# Mutating a nanobody against a staphylococcal YolD-like protein

The target is a YolD-like family protein from Staphylococcus.

Target sequence: MIPEQYERINAFIENQNKITMPSLSDDQFNILNRRLIEKYTTHQLAMISYFRNGTIHSIAAYIKRIDTLKRYITISNENGSQTMKLKFAVLCYIE

Starting nanobody, numbered sequentially rather than by an antibody scheme: EVQLVESGGGVVQPGGSLRLSCVASRIDVSLSNMAWYRQTPGNQRDWLATIPIVGSPRYADSVKGRFTVSRDNAKNTVYLQMNSLRPEDTALYYCRDQFGNYWGQGTLVTVSS

In silico complex, binder last:
Amino acid sequence: MIPEQYERINAFIENQNKITMPSLSDDQFNILNRRLIEKYTTHQLAMISYFRNGTIHSIAAYIKRIDTLKRYITISNENGSQTMKLKFAVLCYIE
Amino acid sequence: EVQLVESGGGVVQPGGSLRLSCVASRIDVSLSNMAWYRQTPGNQRDWLATIPIVGSPRYADSVKGRFTVSRDNAKNTVYLQMNSLRPEDTALYYCRDQFGNYWGQGTLVTVSS
């Protein structure tokens, strides 16, 4: 089996295992919102779980900005040299 | 100190509409879960609607489809648009900052012929 066939078979299998964004219960949603503002206002390191490309990812980061008009947060490493935006819609859990 | 001031209450006929406003000071309404409650004499406050930081507004079944909560960040104000009002909607309406546990003084809505 040549490398191109392996890549196509693996991509097909990965697509079969992808999920849609899970629905949060009311309790999960309230906890997410409370933890977001807690970590933002206390400037503490957070473990952020988010949905991307059919799977759940986790990252340890600081929450630097909450943009409620454009509906995203900006997260960063400790010194701010690496940043990333996460839309509200992909947020699953913050601890 | 934090203040929430509700307004827009009044007397309206059944089937009518009112828009309530909640103007906040010393908190940012966009950085909290803001909610509306109502209370009738002798009863506890009933939750009606929440506009969260993250996610879509949520509503109690009794008001879903008739009430809409919204937020204007520039005016630091939360609104409750109430349509198709019924006599059962007669109550004192409160705005709440859920995270700081602050309440307004309330605005009275009377639905009567």
């Amino acid at each position: 089996m040549i490398p191109e066939q392996y890549e196509r078979i693996n991509a097909f299998i990965e697509n079969q295992n992808k999920i849609t964004m899970p629905s949060l219960s009311d309790d999960q949603f309230n906890i997410l919102n409370r933890r977001l503002i807690e970590k933002y206002t206390t400037h503490q390191l957070a473990m952020i779980s988010y949905f991307r490309n059919g799977t759940i990812h986790s990252i340890a980061a600081y929450i630097k900005r909450i943009d409620t008009l454009k509906r995203y947060i900006t997260i960063s490493n400790e010194n701010g040299s690496q940043t990333m935006k996460l839309k509200f819609a992909v947020l699953c859990y913050i601890e | 100190e934090v203040q929430l001031v509700e307004s827009g209450g009044g007397v309206v006929q059944p089937g009518g509409s009112l828009r309530l406003s909640c103007v906040a000071s010393r908190i940012d309404v966009s950085l909290s879960n803001m909610a509306w409650y109502r209370q009738t004499p002798g009863n506890q406050r009933d939750w009606l609607a929440t506009i969260p930081i993250v996610g879509s507004p949520r509503y109690a079944d009794s008001v879903k489809g008739r009430f809409t909560v919204s937020r204007d960040n520039a005016k630091n104000t939360v609104y409750l648009q109430m349509n198709s009002l019924r006599p059962e909607d007669t109550a004192l309406y409160y705005c709440r900052d859920q995270f700081g546990n602050y309440w307004g003084q309330g605005t009275l809505v009377t639905v009567s012929s």

All structures here are computed, and each effect comes from comparing modelled interfaces rather than from a measurement.

## 1. p.Gly55Ser

With the starting nanobody as the template, p.Gly55Ser in CDR2 reduces predicted binding. Gly55 makes a backbone hydrogen bond to target Arg71, whereas the serine design has no reliable pose from which to read contacts. Glycine can adopt backbone angles that strain other residues, and this loop may need that freedom.

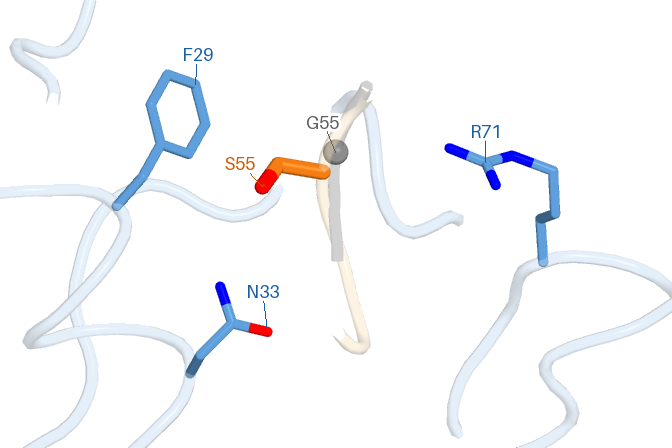
Close-up of p.Gly55Ser, with the old side chain in gray, the new one in orange, and target Phe29, Asn33 and Arg71 in blue. Each close-up shows one of several predicted models, with close polar atoms joined by dashes; a bond that most other predictions lack is treated as absent in the text.

## 2. p.Ile53Met

The predicted effect of p.Ile53Met, also in CDR2, is negative. Ile53 forms a backbone hydrogen bond to target Asn33, but with methionine the complex cannot be placed confidently. Methionine has the same backbone groups, so side-chain shape may be what matters: it is longer, unbranched and more flexible.

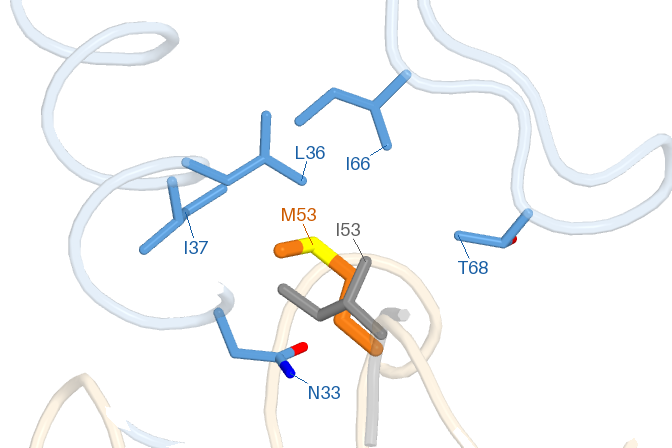
Position 53 in p.Ile53Met, near target Asn33, Leu36, Ile37, Ile66 and Thr68.

## 3. p.Val54Glu

Predicted binding is reduced by p.Val54Glu in CDR2. The template's valine lies against target Phe88 and makes a backbone hydrogen bond to target Asn33. The glutamate design yields no dependable pose, plausibly because a charged group is costly to bury beside a hydrophobic ring.

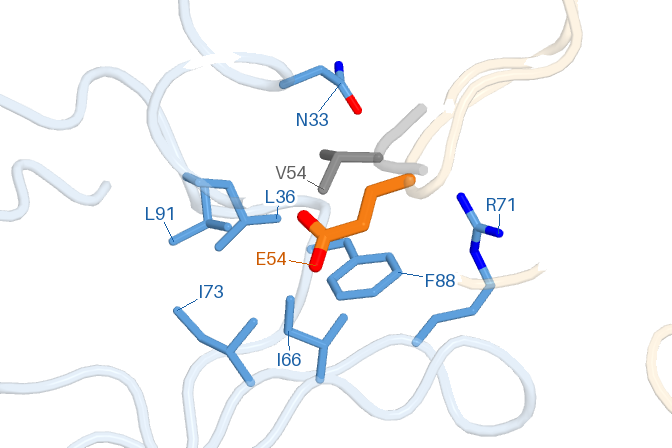
The p.Val54Glu variant laid onto the template's pose, with target Asn33, Leu36, Ile66, Arg71, Ile73, Phe88 and Leu91.

## 4. p.Ile53Val

For p.Ile53Val, the predicted effect is negative. The binding mode becomes uncertain, so the fate of the CDR2 backbone hydrogen bond to target Asn33 is unknown. Valine keeps isoleucine's branching but is a carbon shorter. Together with the methionine design, this suggests that both size and shape count here.

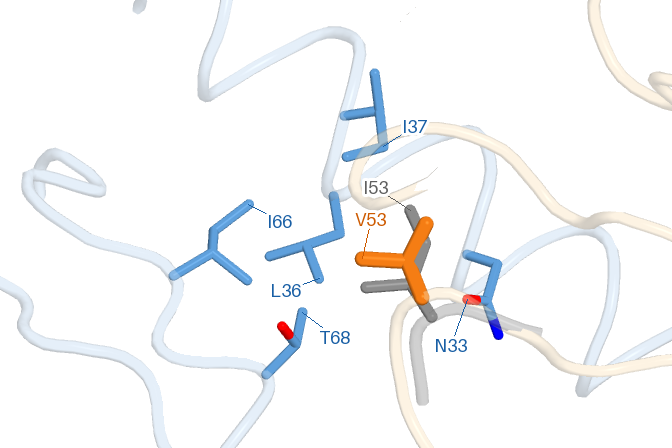
Close-up of p.Ile53Val among target Asn33, Leu36, Ile37, Ile66 and Thr68.

## 5. p.Pro52Asn

The CDR2 mutation p.Pro52Asn reduces predicted binding. Pro52 only grazes target Asn33, and the asparagine design has no trustworthy pose, so contacts cannot explain the result. The starting nanobody remains the template.

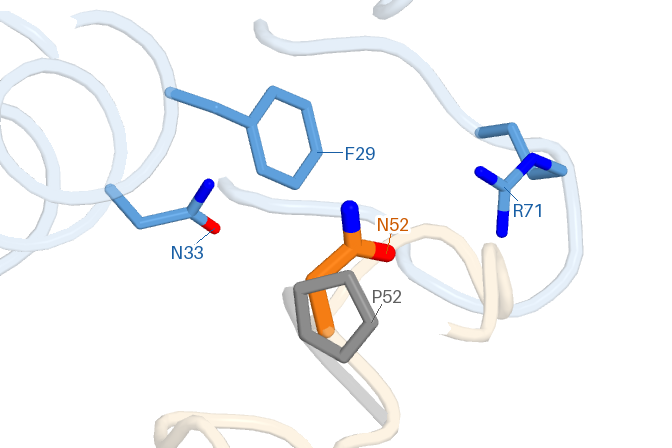
The p.Pro52Asn variant superimposed on the template's pose, with target Phe29, Asn33 and Arg71.

## 6. p.Pro52Gln

With p.Pro52Gln, predicted binding is greatly improved. Where proline brushes target Asn33, glutamine packs against target Phe29, and the neighbouring binder Ile53 now meets target Phe88.

Asparagine also removes the proline and supplies an amide, so neither change alone seems sufficient. Glutamine's extra methylene probably provides the reach needed to engage the target helix. This design becomes the template.

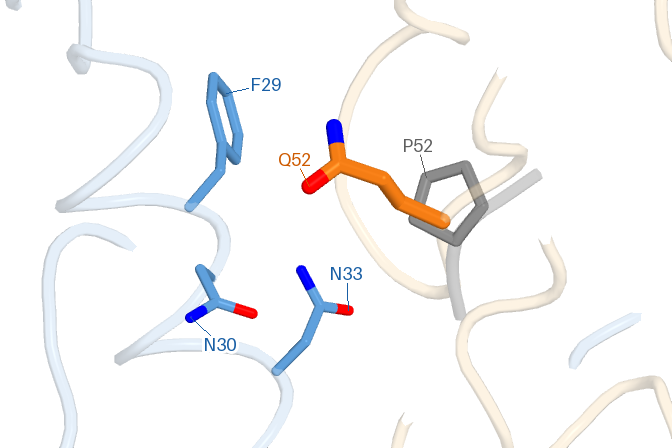
Position 52 in p.Pro52Gln, beside target Phe29, Asn30 and Asn33.

## 7. p.Phe99Trp

In CDR3, p.Phe99Trp has a negative predicted effect. Phe99 lies across Asn33, Arg34 and Ile37 on a target helix, while tryptophan keeps only Arg34. The binder's own Asn33 also loses its contact with target Asn33. The larger ring system may be too bulky to settle into the same place, and the template keeps phenylalanine.

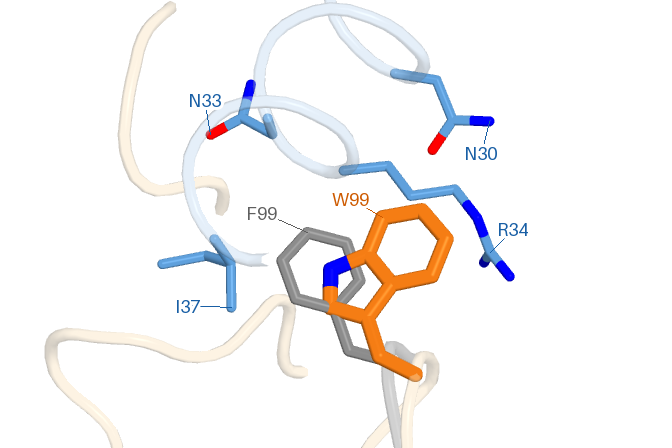
Close-up of p.Phe99Trp with target Asn30, Asn33, Arg34 and Ile37.

## 8. p.Leu31Ile

Predicted binding is improved by p.Leu31Ile in CDR1. Leucine touches target Ile37 and Ile66; isoleucine keeps Ile66 and exchanges Ile37 for Tyr40. In CDR3, binder Gln98 gains a hydrogen bond to target Asn30, and binder Phe99 now packs on that residue too.

The two side chains are isomers, so the gain probably comes from shape: moving the branch point may seat the nanobody better on this hydrophobic patch. Ile31 joins Gln52 in the template.

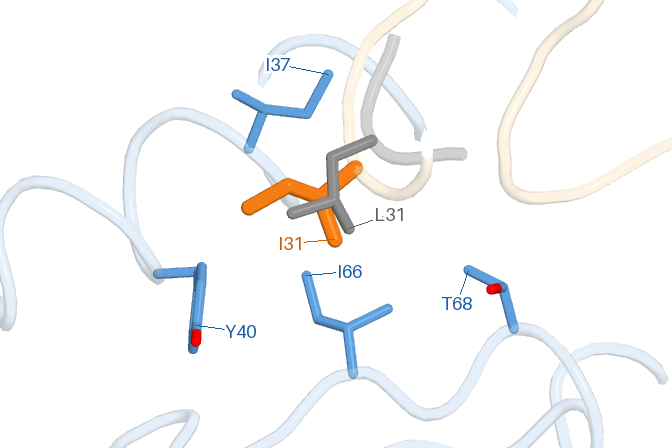
Position 31 in p.Leu31Ile, surrounded by target Ile37, Tyr40, Ile66 and Thr68.

## 9. p.Phe99Ile

The predicted effect of p.Phe99Ile is strongly negative. Isoleucine retains target Arg34 and Ile37 but gives up phenylalanine's contacts with target Asn30 and Asn33. Binder Gln98 loses its hydrogen bond to target Asn30, and binder Asn33 parts from target Asn33.

New packing in CDR2, of Gln52 on target Asn33 and Ile53 on target Leu36, does not compensate. A compact branched side chain apparently cannot cover the stretch of helix that a flat ring spans.

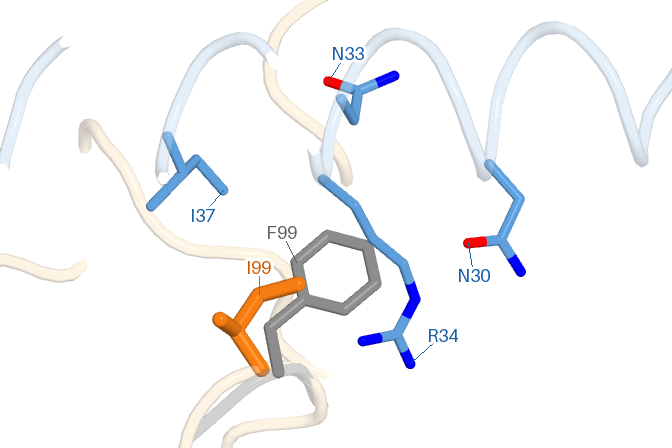
Close-up of p.Phe99Ile against target Asn30, Asn33, Arg34 and Ile37.

## 10. p.Ser30Ala

The CDR1 mutation p.Ser30Ala leaves predicted binding essentially unchanged. In the current template, serine makes only glancing contact with target Thr68, and alanine does the same. The hydroxyl therefore seems to contribute little. With nothing gained, Ser30 stays.

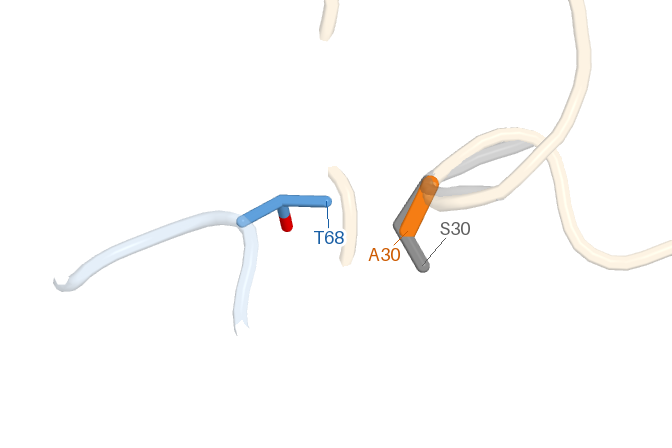
Position 30 in p.Ser30Ala, next to target Thr68.

## 11. p.Asn33Gln

The predicted effect of p.Asn33Gln, in the binder's CDR1, is positive. The old asparagine rests against target Asn33, whereas the longer glutamine hydrogen-bonds to target Asn30. Binder Gln98 gives up its own bond to that residue.

Target Asn30 thus changes partners, and the benefit may lie in a better-placed hydrogen bond. The template now carries Ile31, Gln33 and Gln52.

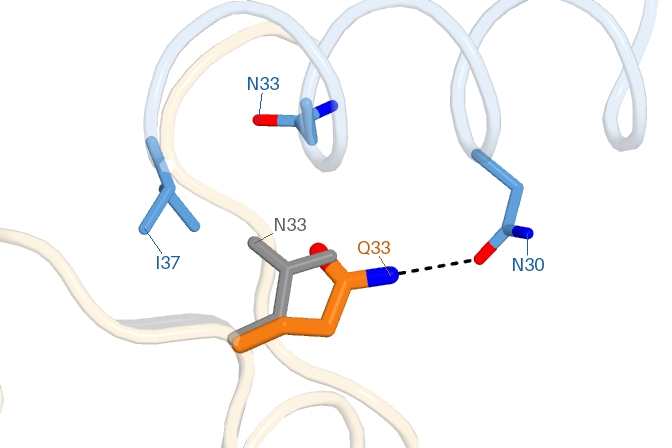
Close-up of p.Asn33Gln with target Asn30, Asn33 and Ile37.

## 12. p.Phe99Ile

Applied to the updated template, p.Phe99Ile again sharply reduces predicted binding. Isoleucine holds on to target Arg34 and Ile37 and loses target Asn30 and Asn33, while binder Gln52 picks up packing on target Asn33. The same pattern in both backgrounds strengthens the inference that the ring's coverage matters.

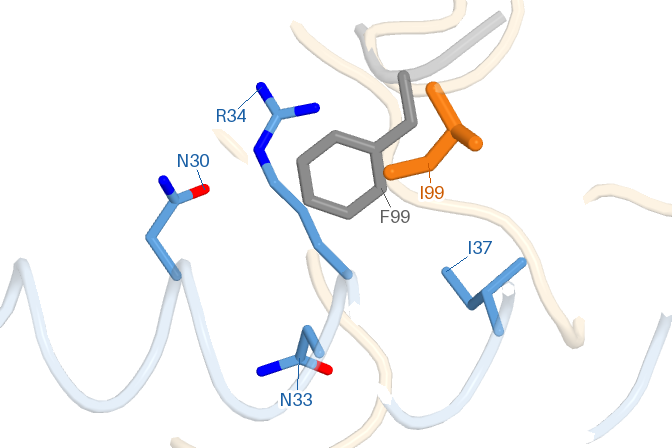
Position 99 in p.Phe99Ile, with target Asn30, Asn33, Arg34 and Ile37.

## 13. p.Ser30Leu

Predicted binding is reduced with p.Ser30Leu. Serine hardly reaches target Thr68, whereas leucine packs against it and adds a backbone hydrogen bond. However, Asn73 in the nanobody's framework loses its hydrogen bond to the same threonine.

Since alanine is tolerated, the likely problem is bulk that displaces an existing interaction. A mutated residue can gain contacts while the design as a whole loses ground.

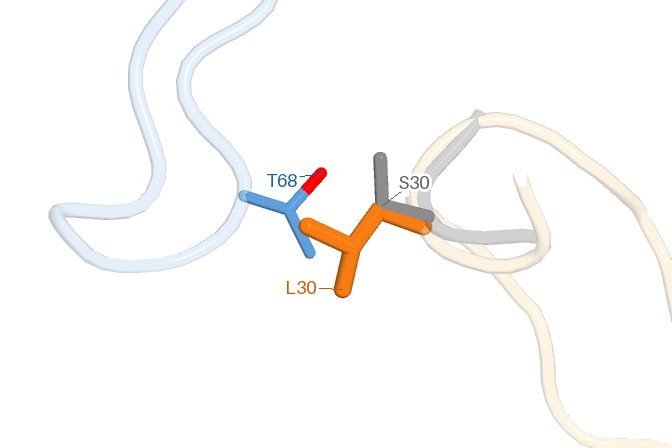
Close-up of p.Ser30Leu beside target Thr68.

## 14. p.Gln52Leu

The mutation p.Gln52Leu has a negative predicted effect. By this stage, the template's Gln52 hydrogen-bonds to target Asn33. Leucine packs on target Phe29 and Asn33 but has no polar side-chain group to make that bond. Elsewhere in CDR2, Arg58 exchanges packing on target Asp26 for a salt bridge with it, which does not offset the loss.

Taken with the proline and asparagine designs, this suggests that position 52 benefits from both reach and an amide. Glutamine is retained.

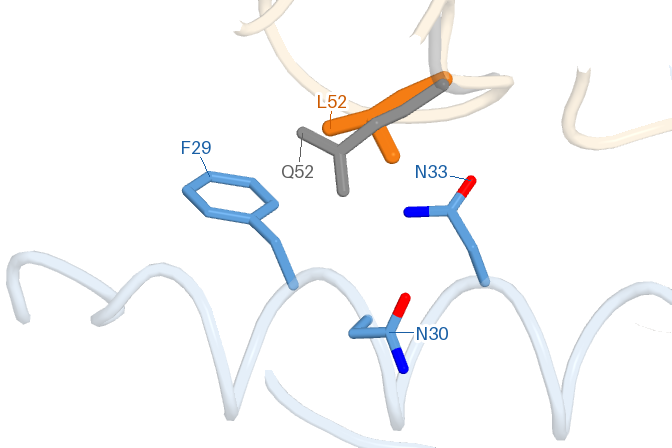
Position 52 in p.Gln52Leu, near target Phe29, Asn30 and Asn33.

## 15. p.Phe99Leu

With p.Phe99Leu, predicted binding is greatly reduced. Like isoleucine, leucine contacts target Arg34 and Ile37 but misses target Asn30 and Asn33. Binder Gln52 gains packing on target Asn33, and binder Arg58 forms a salt bridge with target Asp26, yet the deficit remains. Hydrophobicity alone appears insufficient here, wherever the side chain branches.

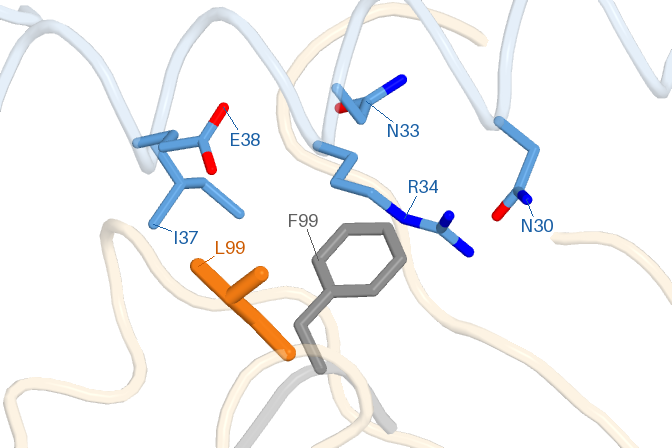
Close-up of p.Phe99Leu with target Asn30, Asn33, Arg34, Ile37 and Glu38.

## 16. p.Phe99Tyr

For p.Phe99Tyr, the predicted effect is strongly negative. Tyrosine preserves the packing on target Asn33, Arg34 and Ile37, and replaces packing on target Asn30 with hydrogen bonds to its backbone and side chain. Meanwhile, binder Gln33 loses its bond to that asparagine.

The added hydroxyl may compete with Gln33 or be costly to bury, although the contacts do not fully explain so large a drop. Phenylalanine stays.

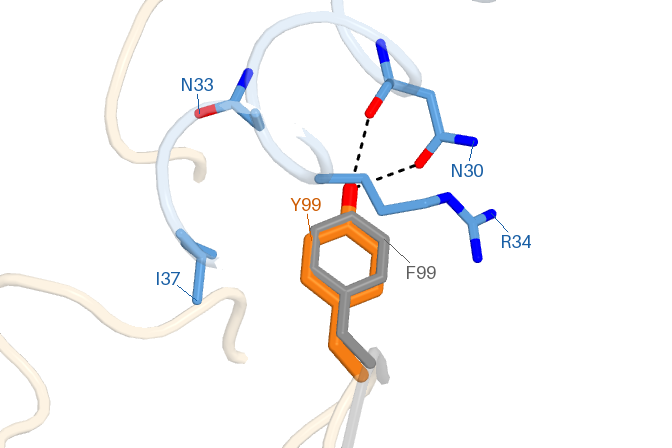
Position 99 in p.Phe99Tyr, alongside target Asn30, Asn33, Arg34 and Ile37.

## What the target wants from a binder

The best design is design 11, which combines p.Leu31Ile, p.Asn33Gln and p.Pro52Gln. Its predicted binding is greatly improved over the start, though the modelled interface carries only moderate confidence.

Final sequence: EVQLVESGGGVVQPGGSLRLSCVASRIDVSISQMAWYRQTPGNQRDWLATIQIVGSPRYADSVKGRFTVSRDNAKNTVYLQMNSLRPEDTALYYCRDQFGNYWGQGTLVTVSS

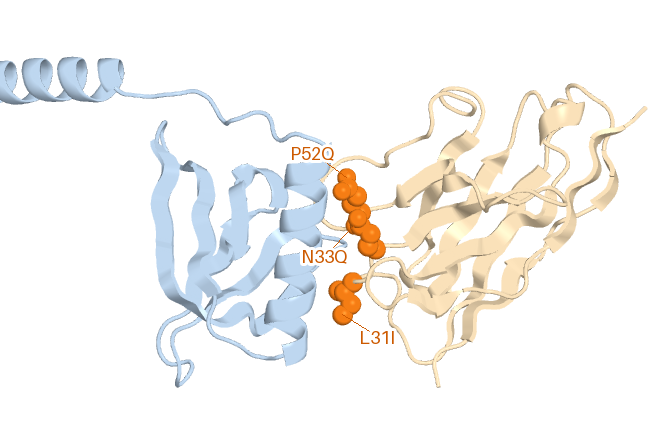
The whole final complex, with the target in pale blue, the binder in pale orange and the side chains that differ from the start as orange spheres.

The predictions favor long, neutral amides facing the asparagines of the target helix: binder Gln33 bonds to target Asn30, and binder Gln52 to target Asn33. Next to them, they favor an unsubstituted phenyl ring at binder position 99, spanning target Asn30, Asn33, Arg34 and Ile37.

The hydrophobic surface appears to suit branched nonpolar side chains of the right shape. Binder Ile31 meets target Tyr40 and Ile66, binder Ile53 meets target Ile37 and Phe88, and binder Val54 meets target Phe29, Leu32 and Phe88. Ile53 and Val54 also make backbone hydrogen bonds to target Asn33. Binder Arg58 against target Asp26 and binder Asn73 bonded to target Thr68 complete the interface, though neither is tested by mutation.

On the binder, the predictions favor keeping position 30 small and retaining glycine over serine at 55. They argue against proline, asparagine or leucine at 52, methionine or valine at 53, glutamate at 54, and tryptophan, tyrosine, isoleucine or leucine at 99. Above all, they discourage new contacts that cost a neighbouring residue its hydrogen bond, unless the exchange improves the modelled interface as a whole.